The target was a ferredoxin from the bacterial family Rhodospirillaceae. The site addressed by the binder, a nanobody, was a surface of short helices and neighbouring loops, with exposed nonpolar side chains bordered by polar ones.

Target sequence: MTDRAIYPADLATACTKKAGQKYQPSNGTEGWCFIEAWCVDCARDAAHRADPALGDGCAILATTMALRVDDEDYPIEWQFGPDGQPRCTAFTAEGMPERCHHTDDLFGGGS

Starting nanobody sequence: QVQLVESGGGLVQPGRSLRLSCAASGYTDILYGTAWYRQAPGKQRELVASIIMDIYIYYADSVKGRFTISRDNGKNTVYLQMNSLKPEDTAVYYCNVPFDNYWGQGTQVTVSS

The predicted pose of the binder on its target:
Amino acid sequence: MTDRAIYPADLATACTKKAGQKYQPSNGTEGWCFIEAWCVDCARDAAHRADPALGDGCAILATTMALRVDDEDYPIEWQFGPDGQPRCTAFTAEGMPERCHHTDDLFGGGS
Amino acid sequence: QVQLVESGGGLVQPGRSLRLSCAASGYTDILYGTAWYRQAPGKQRELVASIIMDIYIYYADSVKGRFTISRDNGKNTVYLQMNSLKPEDTAVYYCNVPFDNYWGQGTQVTVSS
């Protein structure tokens, strides 16, 4: 899916060789584009958006602002995808479960 | 290009307060957010607080409850209100647009009796 793409097609194509590598925005404008594309409607940040004084923000976002990309502890969740676009692999849309557990029900008869 | 200028540092006794200012020069606005970092001698620069799109606010654990980041909507200025200052808050404080390469000279905060 490219609905959260922040790179132009030529740049994304050039970055396909980086798939799976950690991603850090190269400047403030790119940082804004990524945060707007991924973090603004991410369920991991929903409590903070509802009440900034009481809710915990996304630890991944906070850590990417605190560390350099070559730090061992820099979040792998911010990475280049197979299409060369930056992505957050921890993204969870608001209102969606992080994982569906109904698979056991489909196969669970007779055990 | 945005150039951010820090001000408001000084020498204060423990338990006192300071208010730091981060101002954009010229007509350039702070686009989406501002973060405060600090660097003490011999240590790596650390994130202290950030405000992104006026709704994403983060504080380092070491300053929660004591520091408050805020933004003046009409003046393109971000503030860091630092209360209950401790000697371990001594550092040069920098403001920056997160991920940007611009770093000013910073403003020195010294907390000493």

The structures and binding changes described here were computational predictions, not experimental observations. Residues are numbered sequentially along each chain, without an antibody numbering scheme.

In the starting model, the target's Met65 was met by the binder's Tyr37, Leu47, Ser50, Pro98 and Phe99. The binder's CDR1 loop lay against target Gly28, Gly31 and Trp32, while CDR2 reached target Asp45 and His48. Each variant was made by mutating the running best, initially this starting design, and was compared with it.

## Variant 1: P98E

With P98E, predicted binding weakened sharply. Pro98, in the binder's CDR3, had rested against the target's Met65, whereas the glutamate variant could not be placed reliably on the target. A charged carboxylate was probably a poor partner for methionine's nonpolar side chain. The mutation was discarded.

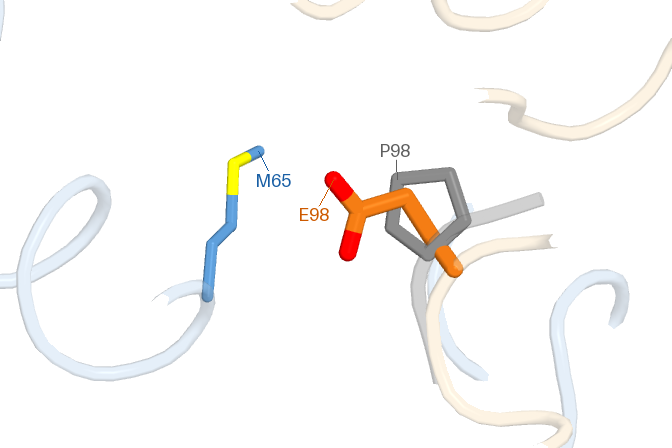
P98E is shown beside target Met65, with the old side chain in gray, the new one in orange and target residues in blue. In every panel, a dashed line is a polar contact in that particular model; the text follows the consensus of the predictions, so the two can differ.

## Variant 2: P98D

As far as binding the target went, P98D was predicted to be highly detrimental. Again the proline's contact with target Met65 gave way to an uncertain binding arrangement. Aspartate is shorter than glutamate but equally charged, so length alone seemed unlikely to be the problem. Pro98 stayed.

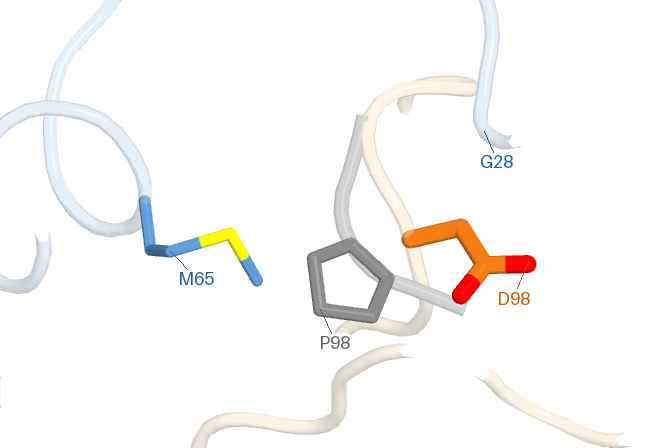
P98D is shown with target Gly28 and Met65.

## Variant 3: F99M

With F99M in place, the binder was predicted to underperform the running best by a wide margin. Phe99 of CDR3 had nestled among the target's Gln24, Pro25, Gly31, Thr64, Met65 and Trp78. No dependable complex emerged with methionine, which is also nonpolar, suggesting that this pocket needed the broad, rigid ring. Phe99 was retained.

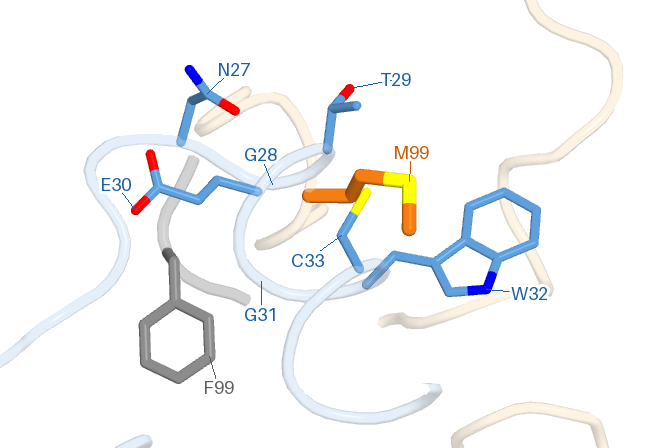
F99M is overlaid on the earlier design's pose, with target residues Asn27 through Cys33.

## Variant 4: P98Y

With P98Y, computed binding fell steeply. The model gave no trustworthy placement in which to look for the former contact with target Met65. Tyrosine is uncharged, so its bulk or polar hydroxyl may have been the obstacle here. It was not kept.

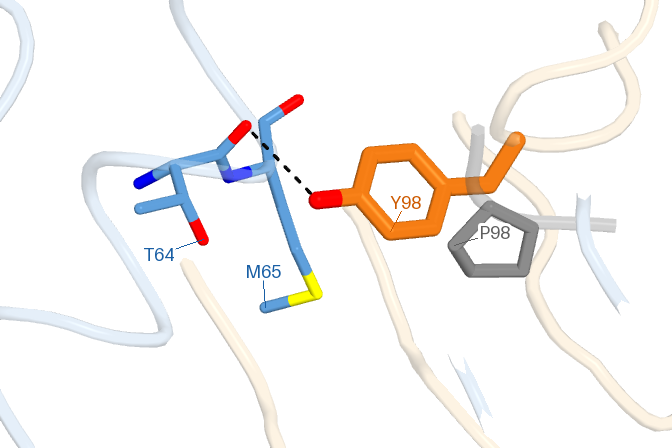
P98Y is shown with target Thr64 and Met65.

## Variant 5: L31R and F99L

For binding the target, L31R with F99L was predicted to be very harmful, and neither was kept. The binder's Leu31, in CDR1, had made no consistent contact, while Phe99 had occupied the pocket by target Trp78. The variant's position was unresolved. Loss of the ring was a plausible cause, given F99M, but the arginine's effect could not be separated.

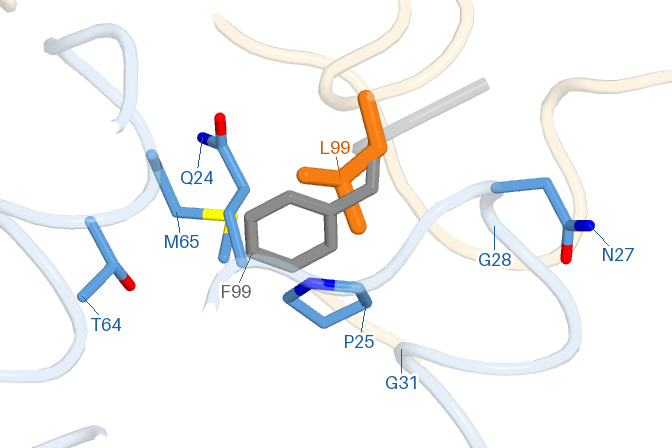
F99L is shown with target residues including Gln24, Pro25, Gly31 and Met65.

## Variant 6: I55S and P98I

With I55S and P98I in place, the binder roughly matched the running best in predicted binding, and did not replace it. Ser55 in CDR2 lost the isoleucine's faint contact with target His48 and Pro52. Ile98 preserved the contact with target Met65. Position 98 therefore seemed to accept a modestly sized nonpolar residue other than proline, at least alongside I55S.

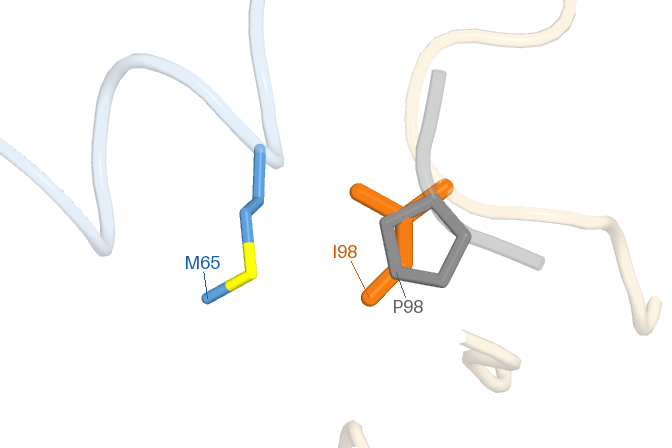
P98I is shown with target Met65.

## Variant 7: I57V

With I57V, predicted binding held steady. The backbone of the binder's Ile57, in CDR2, had formed a hydrogen bond with target His48, while the smaller valine made no lasting contact. That bond was apparently dispensable in this setting. With nothing gained, Ile57 remained.

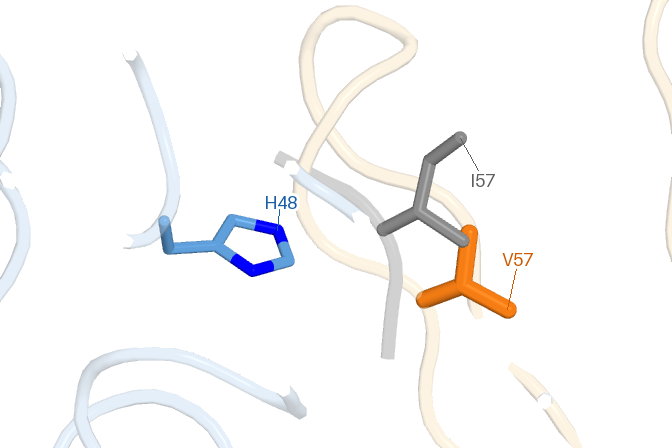
I57V is shown with target His48.

## Variant 8: D100P

As far as modelled binding went, D100P was severely detrimental and was dropped. Asp100 in CDR3 had only grazed the target's Asn27 and Gly28, yet the proline variant had no well-defined docking position. So light a contact hardly explained the loss. Proline restricts the backbone and may have displaced the binder's adjacent Phe99.

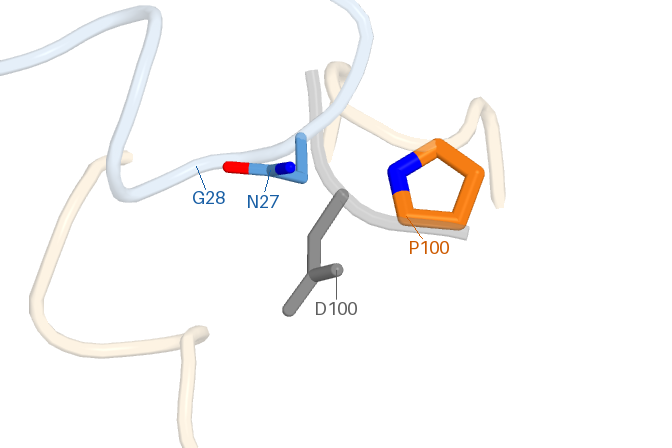
D100P is shown with target Asn27 and Gly28.

## Variant 9: I55N and F99L

With I55N and F99L in place, the binder fell far below the running best in the prediction, and both were set aside. Its Ile55 had been peripheral, while Phe99 had been surrounded by target residues. Once more no reliable complex emerged. Although F99L was never tested alone, its recurrence suggested that leucine could not stand in for the ring.

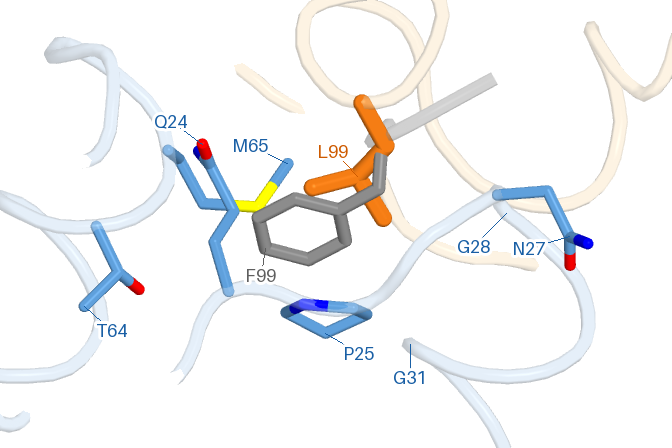
F99L is shown among target residues including Pro25, Asn27, Thr64 and Met65.

## Variant 10: Y56V

With Y56V, computed binding was essentially unchanged. Tyr56 in CDR2 had spread across the target's Val40, Asp45, His48 and Arg49. Valine touched only His48, also hydrogen bonding to it through the backbone. New contacts between binder Ile52 and target Trp32 and Ile35 may have compensated. The running best kept its tyrosine.

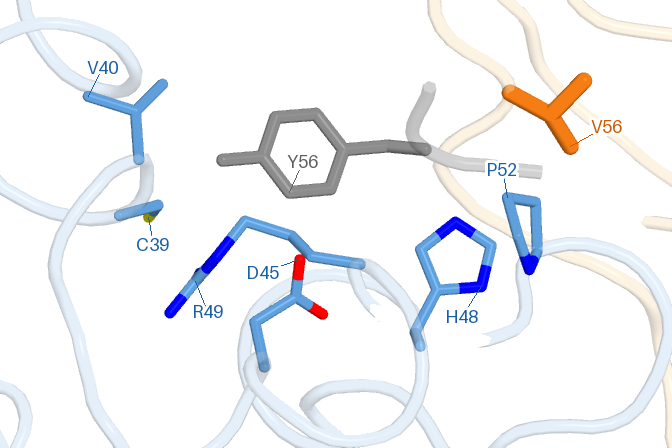
Y56V is shown with target residues including Val40, Asp45, His48 and Arg49.

## Variant 11: G33F and Y59W

For binding the target, G33F with Y59W was predicted to be beneficial. Neither original residue had made a stable contact. Phe33 in CDR1 now lay against the target's Gly28, Gly31, Trp32 and Ile35, while Trp59 in CDR2 reached target Pro52. Glycines leave a helix surface open to a flat ring, and the added nonpolar contact probably helped, although neither mutation could be credited alone. This variant became the running best.

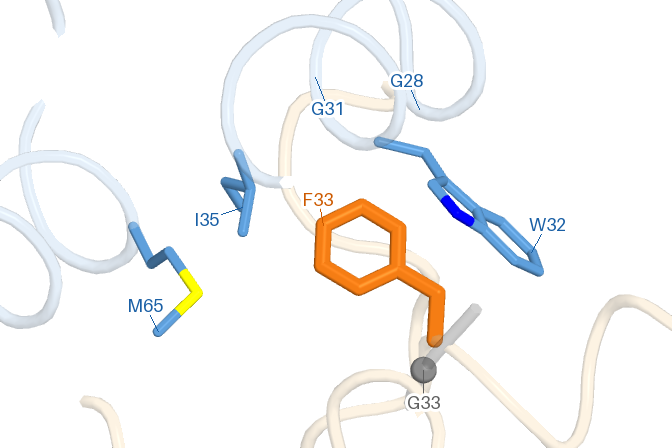
G33F is shown with target Gly28, Gly31, Trp32, Ile35 and Met65.

## Variant 12: Y56L and F99M

With Y56L and F99M in place, the binder was expected to perform far worse than the new running best. Its Tyr56 had engaged target His48 and Phe99 had still filled the pocket, but the variant could not be positioned with confidence. Since F99M alone had been damaging earlier, it was the likelier cause. Neither was carried forward.

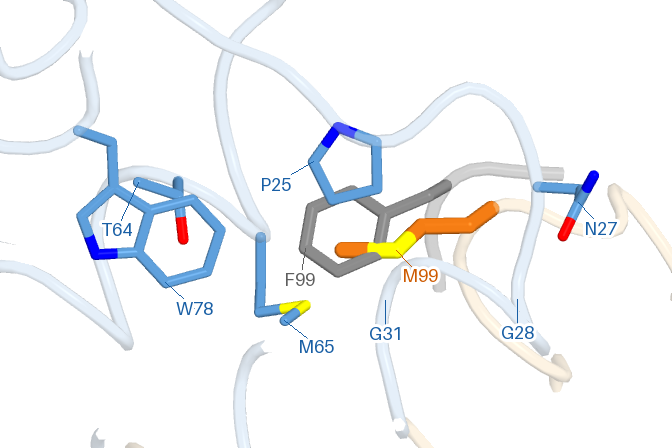
F99M is shown with target residues including Pro25, Gly31, Met65 and Trp78.

## Variant 13: Y56F and I57K

With Y56F and I57K, predicted binding stayed about level. The binder's residue 56 exchanged its interactions with target His48 for contact with Asp45. Lys57 kept a backbone hydrogen bond to target His48 but lost the isoleucine's contact with Leu61. Backbone bonds need no particular side chain, which may explain some of this tolerance. The running best stood.

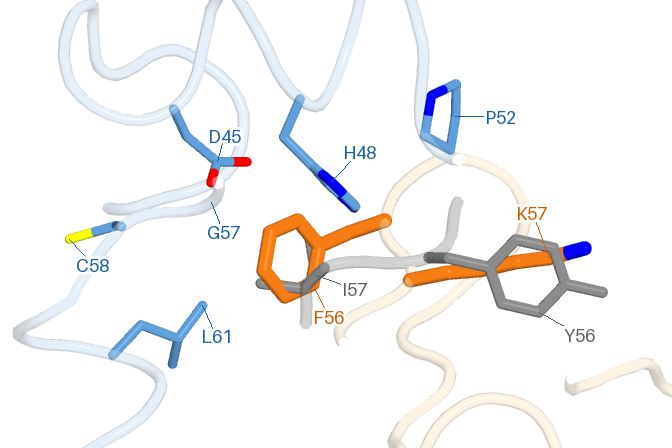
Y56F and I57K are shown with target residues including Asp45, His48 and Leu61.

## Variant 14: I55P

As far as binding went, I55P was neutral in the prediction and was not adopted. The binder's Ile55 had brushed target Asp45, and proline instead brushed target Pro52. With so little contact either way, this edge of CDR2 appeared to accommodate even a backbone constraint.

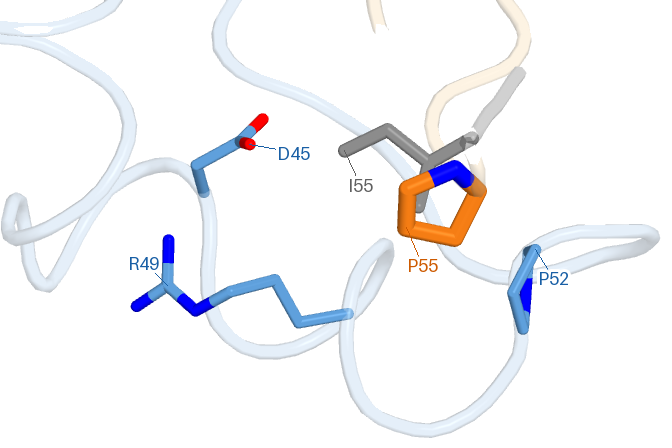
I55P is shown with target Asp45, Arg49 and Pro52.

## Variant 15: Y32L and S50H

With Y32L and S50H in place, the binder was predicted to underperform the running best. Leu32 in CDR1 lost the tyrosine's contact with target Trp32. His50 in CDR2 pressed against target Ala62 and Met65, where serine had only skimmed Met65. Meanwhile, the binder's Tyr37 lost its hydrogen bond to the Met65 backbone, and its Leu47 lost contact with that helix. Either the missing aromatic contact or crowding by histidine could have been responsible, and both mutations were discarded.

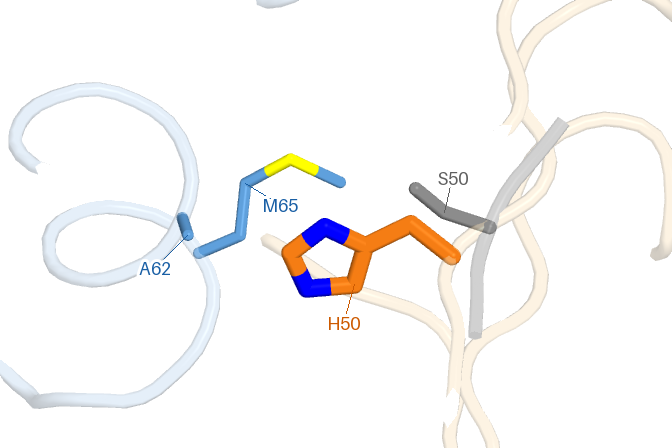
S50H is shown with target Ala62 and Met65.

## Variant 16: P98K

With P98K, modelled binding weakened greatly. Lysine kept the proline's contact with target Met65 and added a hydrogen bond to its backbone. However, the binder's Leu47 lost contact with Met65, and its Lys64 lost a salt bridge to target Asp56. The new bond probably could not repay these losses and the cost of placing charge on a nonpolar patch. Pro98 was retained.

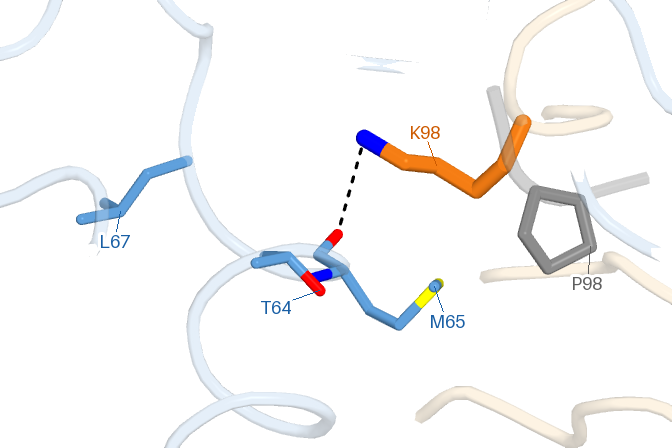
P98K is shown with target Thr64, Met65 and Leu67.

## Variant 17: Y58L and D100E

For binding the target, Y58L with D100E was computed to be beneficial. Leu58 in CDR2 lightly touched target Pro52 and Ala53, where tyrosine had by then made no regular contact. Glu100 kept the aspartate's hydrogen bond to the target's Gly28 backbone and also settled against Asn27 and Gly28. Its extra methylene may have improved the fit, though the two effects were not separated. Both mutations entered the running best.

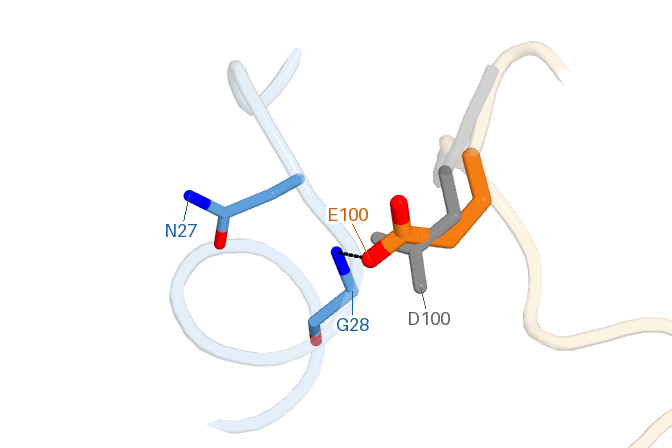
D100E is shown with target Asn27 and Gly28.

## Variant 18: I52M

With I52M in place, the binder outperformed the running best in predicted binding. Ile52 in CDR2 had contacted target Ile35 and Met65, whereas methionine lay against Ile35 and Trp32. The binder's Phe33 gained contact with Met65 while giving up Gly31. The flexible, unbranched methionine probably let these nonpolar groups fit together more closely. This variant became the running best.

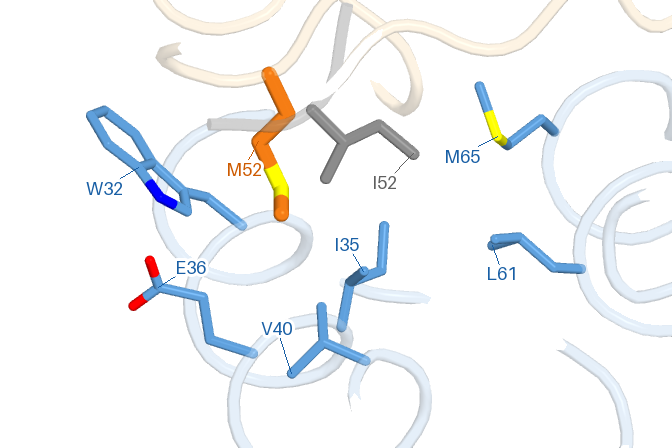
I52M is shown with target residues including Trp32, Ile35 and Met65.

## Variant 19: Y32I and W59T

With Y32I and W59T, predicted binding dropped heavily. The binder's Tyr32 had touched target Trp32, and its Trp59 had come to cover target Gly57, Leu61, Ala62 and Met65. Neither smaller replacement maintained contact. Removing both rings probably uncovered too much nonpolar surface, although their shares of the loss were unknown. Both mutations were rejected.

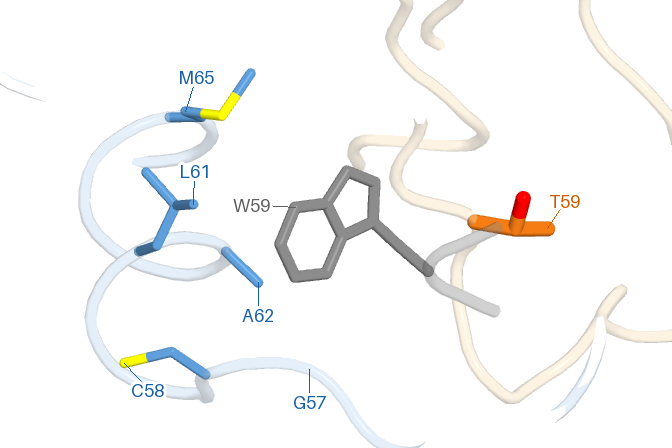
W59T is shown with target Gly57, Cys58, Leu61, Ala62 and Met65.

## The resulting design

The best design overall was variant 18, carrying G33F, I52M, Y58L, Y59W and D100E. It was predicted to bind far better than the starting nanobody, with a confidently modelled interface.

Final sequence: QVQLVESGGGLVQPGRSLRLSCAASGYTDILYFTAWYRQAPGKQRELVASIMMDIYILWADSVKGRFTISRDNGKNTVYLQMNSLKPEDTAVYYCNVPFENYWGQGTQVTVSS

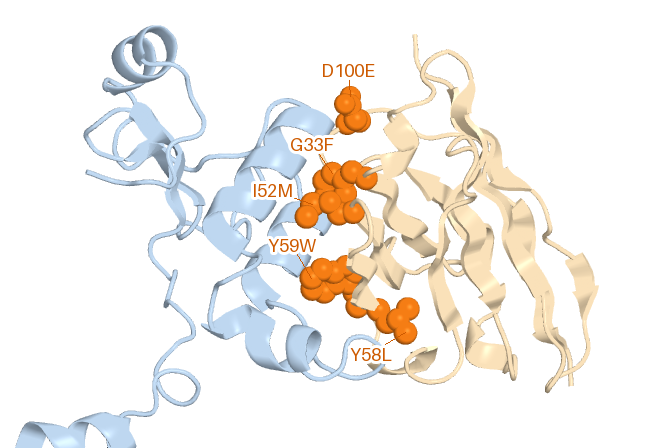
The final complex is shown with the target in pale blue, the binder in pale orange and side chains that differ from the start as orange spheres.

The predictions favored a nonpolar core around the target's Trp32, Ile35 and Met65. The binder's position 99 called for phenylalanine in the pocket by target Trp78, and position 98 for a compact nonpolar residue, proline or possibly isoleucine. Methionine was preferred to isoleucine at 52. Aromatic rings at 32, 33 and 59 also appeared favorable, although these positions were only changed in paired mutations.

Around that core, the favored binder had Tyr37 and Glu100 hydrogen bonding to the target's backbone, and Lys64 pairing with target Asp56. Its positions 55 to 57 tolerated several replacements without gain. The predictions argued against charge or a bulky ring at 98, methionine and probably leucine at 99, proline at 100, and possibly a larger residue at 50.